User: What surface does this minibinder cover on its target, an SRPBCC family protein from Planctomycetota?

Target: MKFVSGNIEVYRDMHVSCETVWNVITDTKRWIEWGPSIIAVDCKDRYIRKGVRGRVQTALGLWVHYEITGFDEGRYWSWRIFGIHATGHRIEQQEGDKCRLIFEMPLFAAPYAVVCKTALKRIAQIVEKRDIL

Starting binder: SIFDILAAPALASPIARDLYRRMLRAARDGDPEEYVRLFELLVADSPDDDEDTFFVRYITKDGETRRYEIKQLARAFQ

Model: It covers a largely hydrophobic patch around target Leu107 to Val115 and the neighbouring strand, with target Arg12 and Lys117 at one edge. All structures and binding outcomes here are computed, and none is measured.

User: What happens with p.Ile5Gly, p.Met23Phe and p.Glu69Val? Binder Ile5 packs on target Thr58, Met23 on target Ala110, and Glu69 grazes target Tyr11.

Model: Predicted affinity decreases sharply, and the binder cannot be placed reliably. Glycine may loosen the first helix, or phenylalanine may crowd the interface, but the changes cannot be separated.

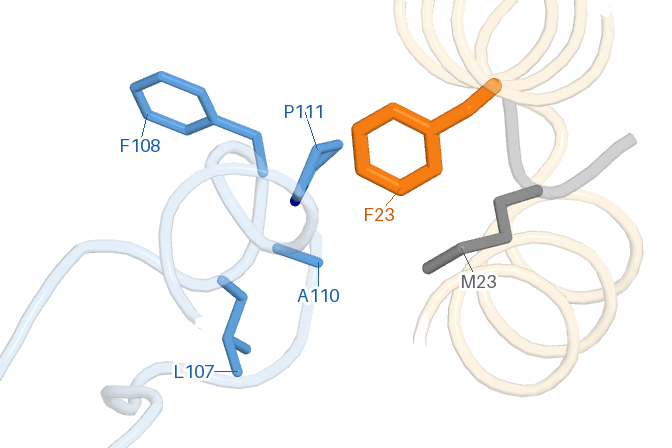
Position 23, with p.Met23Phe, is shown near target Ala110 and Pro111, with the old side chain gray, the new orange and target residues blue. Only one of the repeated predictions is pictured each time, with dashes for its possible hydrogen bonds; the text goes by what most predictions agree on, which may be fewer bonds.

User: And p.Ala8Pro with p.Phe39Leu? Binder Ala8 touches target Leu60, while Phe39 spans target Ile8, Ala110 and Ala113.

Model: This variant is a poorer predicted binder. Pro8 keeps its contact, but Leu39 reaches only target Ile8, and the first helix loses contacts. Leucine may underfill the site, and proline may distort that helix.

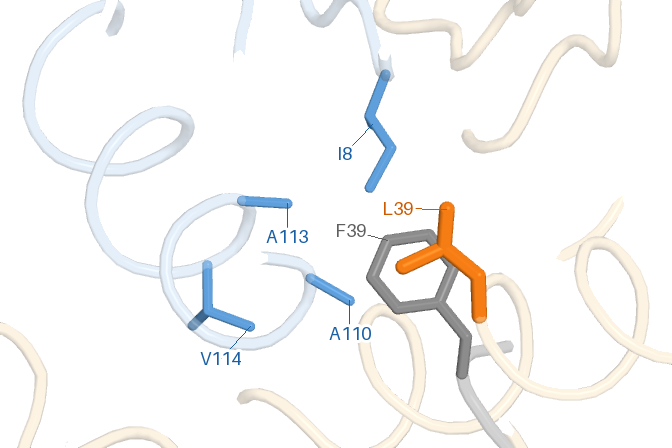
The change p.Phe39Leu appears with target Ile8, Ala110 and Ala113.

User: What about p.Ala7Ile, p.Ala8Phe and p.Leu42Val? The old residues rest on target Pro111 and Tyr112, Leu60, and Val114, respectively.

Model: Predicted affinity is much lower. The binder shifts: Ile7 keeps only target Tyr112, Phe8 lands on target Ala109, Pro111 and Tyr112, and Val42 loses steady contact. Bulk replacing the alanines plausibly displaces the helix.

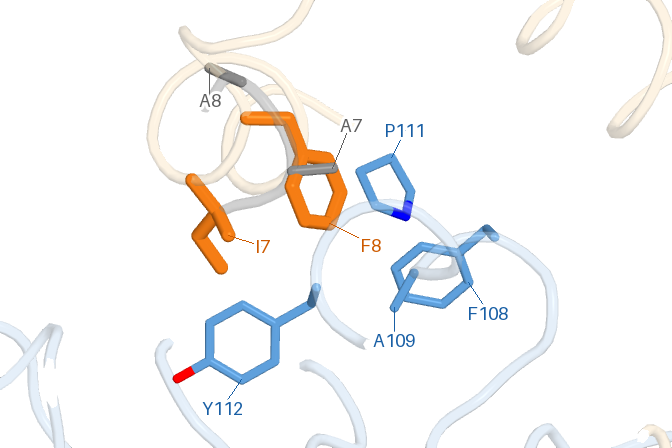
With the old binder overlaid on the new pose, p.Ala7Ile and p.Ala8Phe appear near target Pro111 and Tyr112.

User: Binder Asp52 forms a salt bridge with target Arg12. What does p.Asp52Thr do?

Model: Predicted affinity increases greatly, making this the baseline. Thr52 hydrogen-bonds to target Arg12 and packs on target Lys117, while binder Asp49 replaces Asp50 in bridging to that arginine. The loop is crowded with acids, so a small neutral side chain probably eases repulsion while serving both target residues.

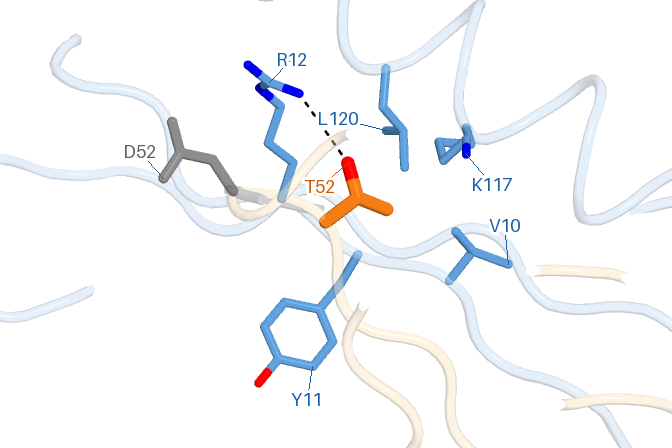
Target Arg12 and Lys117 accompany p.Asp52Thr.

User: How do p.Ala27Ile and p.Tyr58Phe fare? Binder Ala27 touches target Phe3, and Tyr58 skims target Ser5 and Gly6.

Model: Predicted affinity is higher, and both join the baseline. Ile27 packs on target Leu107 and Phe108, and Phe58 on target Phe3 and Leu107. Backbone hydrogen bonds also form to target Phe3 and Val4. Adding bulk and removing a hydroxyl may both suit this hydrophobic cluster, though neither is isolated.

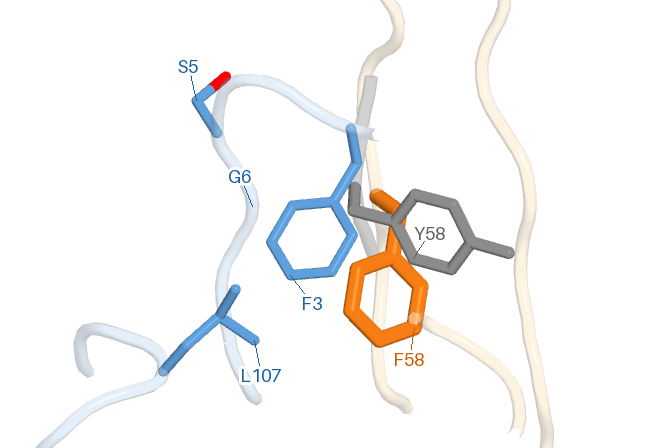
The change p.Tyr58Phe is drawn with target Phe3 and Leu107.

User: What about p.Tyr35Asn, p.Phe55Tyr and p.Glu64Asp? Binder Tyr35 packs on target Leu107 and hydrogen-bonds to its backbone, Phe55 pairs backbones with target Glu9, and Glu64 has no lasting contact.

Model: Predicted affinity decreases. Tyr55 keeps the pairing and adds packing on target Tyr11, but neither Asn35 nor Asp64 holds the target. Losing the tyrosine's reach at 35 is the likeliest cost.

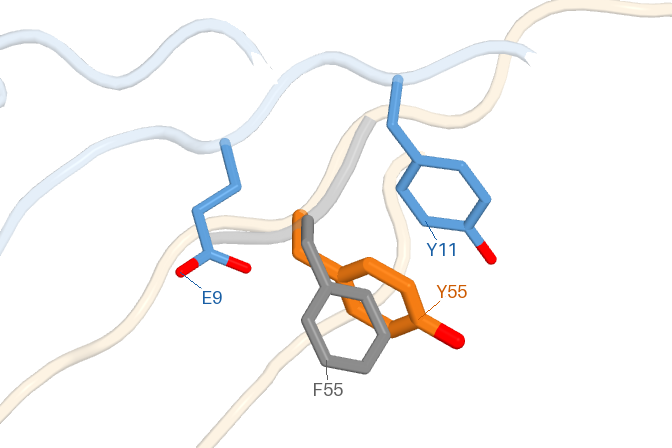
Target Glu9 and Tyr11 are shown with p.Phe55Tyr.

User: And p.Pro32Ile with p.Thr53Val? Binder Pro32 rests on target Phe3, and Thr53 meets target Tyr11 through packing and backbone pairing.

Model: Predicted affinity is about the same, so the baseline stays. Val53 keeps both interactions. Ile32 adds packing and a backbone hydrogen bond with target Met1, without evident benefit.

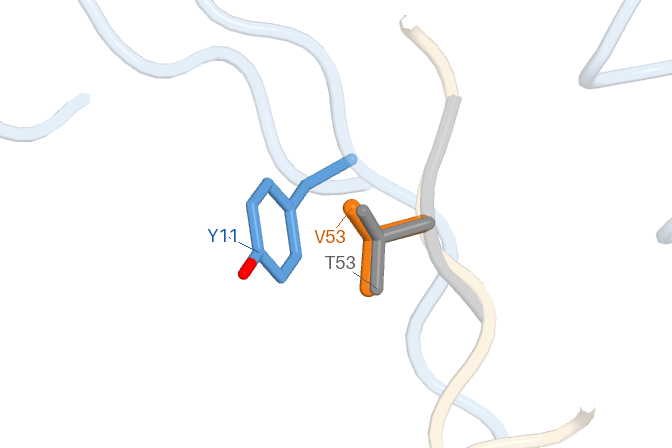
The change p.Thr53Val appears beside target Tyr11.

User: What does p.Thr53Val do alone, at that same contact with target Tyr11?

Model: It leaves predicted affinity essentially unchanged. Valine has threonine's branched shape and preserves packing and pairing, so the hydroxyl seems dispensable.

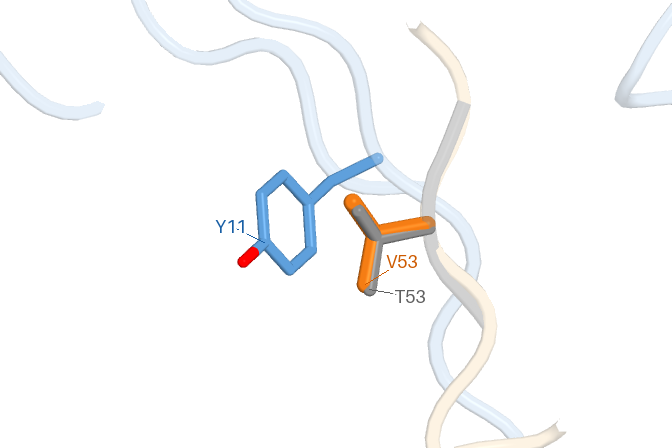
Here p.Thr53Val alone is drawn with target Tyr11.

User: How about p.Ala10Val, p.Thr52Arg and p.Phe54Trp? Binder Ala10 touches target Pro111 and Val114, Thr52 engages target Arg12 and Lys117, and Phe54 packs on target Val10, Ala113 and Lys117.

Model: The result is a poorer predicted binder. Val10 and Trp54 keep those contacts, with Trp54 adding target Val114, but Arg52 merely brushes target Tyr11. A long, positive side chain probably suits the two basic target residues badly, though added bulk elsewhere could contribute.

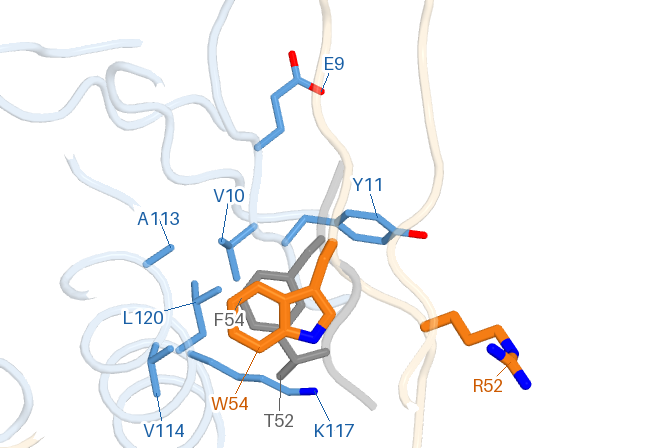
The changes p.Phe54Trp and p.Thr52Arg appear near target Val10, Tyr11 and Lys117.

User: What follows from p.Tyr35Ile and p.Phe39Glu, replacing the rings on target Leu107 and on target Ile8, Ala110 and Ala113?

Model: Predicted affinity decreases steeply, and no trustworthy pose emerges. Burying glutamate against nonpolar residues is probably costly, and isoleucine cannot supply tyrosine's hydrogen bond.

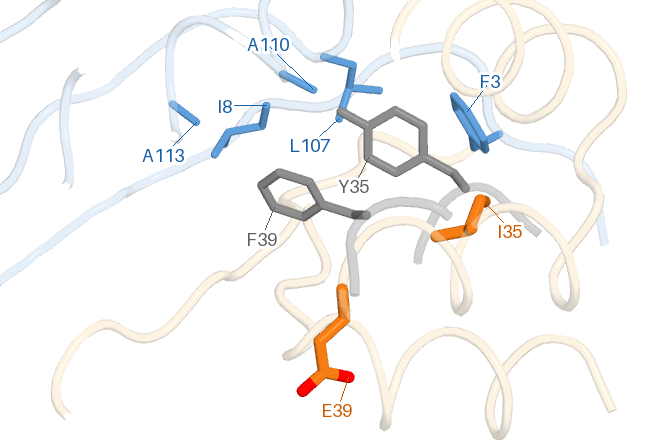
Overlaid on the earlier pose, p.Phe39Glu and p.Tyr35Ile appear with target Ile8, Leu107 and Ala110.

User: And p.Tyr35Met with p.Pro47Ala? Binder Tyr35 holds target Leu107, and Pro47's backbone hydrogen-bonds to target Lys117.

Model: Predicted affinity is lower. Met35 only grazes target Ile8, Leu107 and Ala110, and Ala47 loses steady contact. Methionine lacks the ring and hydroxyl, while alanine may relax the loop, so either could be responsible.

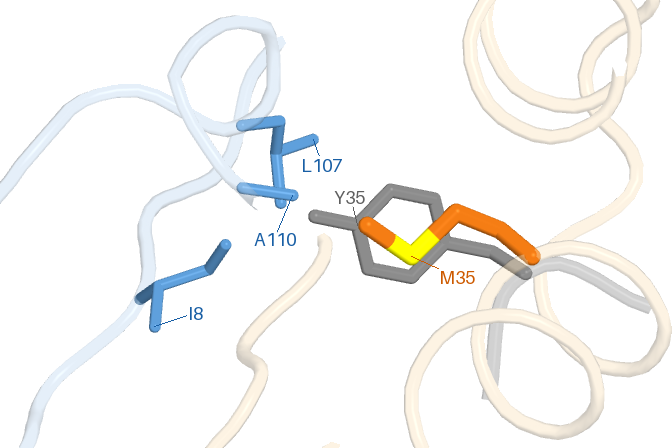
Target Ile8, Leu107 and Ala110 are drawn with p.Tyr35Met.

User: Binder Asp29 makes a backbone hydrogen bond to target Lys2. What does p.Asp29Gly do?

Model: Predicted affinity holds roughly steady, and the baseline stands. Gly29 scarcely meets target Lys2, suggesting that the bond contributes little.

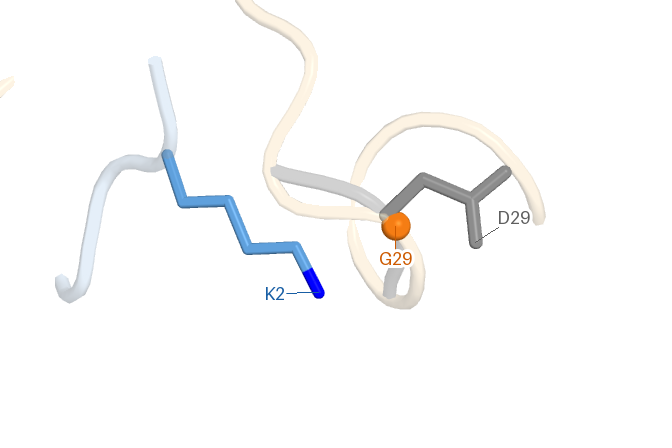
The change p.Asp29Gly is shown near target Lys2.

User: What about p.Pro32Ile, p.Phe55His and p.Arg57Asn? Binder Pro32 touches target Phe3, Phe55 pairs backbones with target Glu9, and Arg57 pairs with and hydrogen-bonds to target Asn7.

Model: This is a better predicted binder, and all three enter the baseline. With the pairing intact, His55 packs on target Tyr11 and Asn57 hydrogen-bonds to target Asn7 and Glu9. Ile32 pairs with target Met1 and packs from there to target Phe3. Since Ile32 brings no gain alongside Val53, the strand changes may matter more, perhaps by matching this polar face.

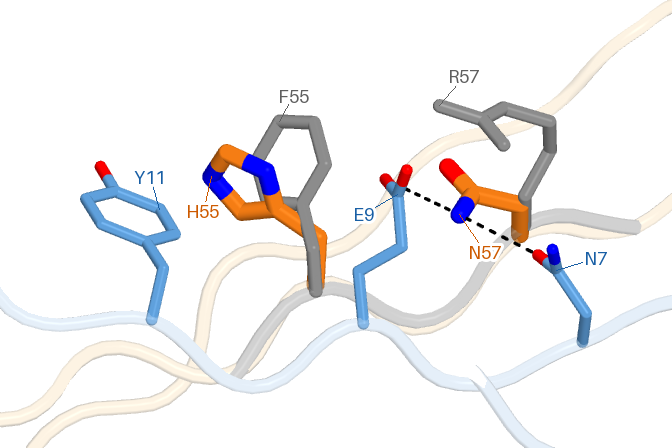
The changes p.Arg57Asn and p.Phe55His appear with target Asn7, Glu9 and Tyr11.

User: How do p.Asp29Trp, p.Asp48Glu and p.Ile59Thr fare? Binder Asp29 bonds to target Lys2, Asp48 lacks a steady partner, and Ile59 pairs with target Val4 and Ser5, packing on the valine.

Model: Predicted affinity barely moves, so none is kept. Trp29 skims target Lys2, Glu48 stays free, and Thr59 preserves isoleucine's contacts, probably because it branches similarly.

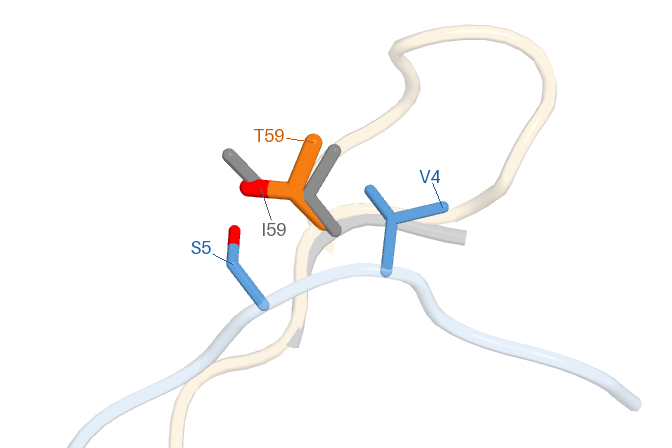
Target Val4 and Ser5 accompany p.Ile59Thr.

User: And p.Leu24Val, where the binder's leucine packs on target Phe108?

Model: There is no appreciable change in predicted affinity, and leucine stays. Val24 loses the contact, which may be expendable because binder Ile27 also covers that ring.

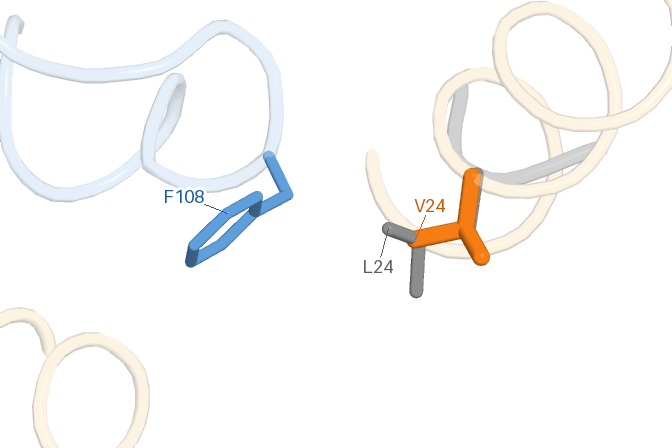
The change p.Leu24Val is drawn near target Phe108.

User: What about p.Tyr35Arg with p.Ile59Met? Binder Tyr35 bonds to and packs on target Leu107, while Ile59 pairs with the target strand and packs on its Val4.

Model: Predicted affinity decreases. Arg35 keeps the packing but loses the hydrogen bond, and Met59 keeps the pairing but loses the packing. Either loss could explain it.

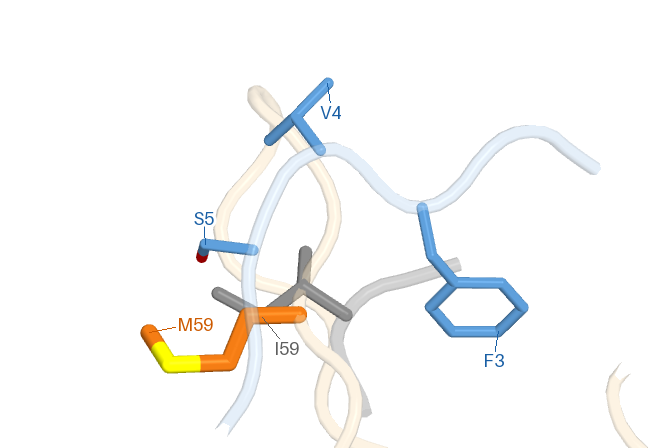
Target Phe3, Val4 and Ser5 are shown with p.Ile59Met.

User: Which design comes out best overall?

Model: The baseline carrying p.Ala27Ile, p.Pro32Ile, p.Asp52Thr, p.Phe55His, p.Arg57Asn and p.Tyr58Phe. Its predicted affinity is far higher than the starting binder's, with a confidently modelled interface.

Final binder: SIFDILAAPALASPIARDLYRRMLRAIRDGDIEEYVRLFELLVADSPDDDETTFHVNFITKDGETRRYEIKQLARAFQ

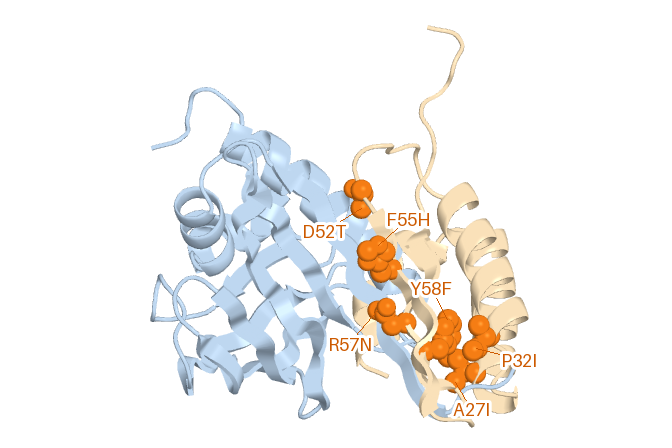
The final complex shows the target in pale blue, the binder in pale orange and the changed side chains as orange spheres.

User: So what does this target want from a binder?

Model: The predictions favor hydrophobic cover for target Phe3 and Leu107 to Val115, here from binder Ile27, Tyr35, Phe39 and Phe58, with small alanines at 7 and 8. Tyr35 also bonds to the target's backbone. Every variant replacing Tyr35 or Phe39 has lower predicted affinity, although each carries other changes.

They also favor a binder strand pairing along target Val4 to Tyr11, with polar residues at 55 and 57 and branched ones at 53 and 59. The clearest single preference is small, neutral threonine at binder position 52, beside target Arg12 and Lys117. Binder positions 24 and 29 look tolerant.

The modelled losses argue against charge at 39 or 52, and against glycine, proline or extra bulk at the first-helix positions tried.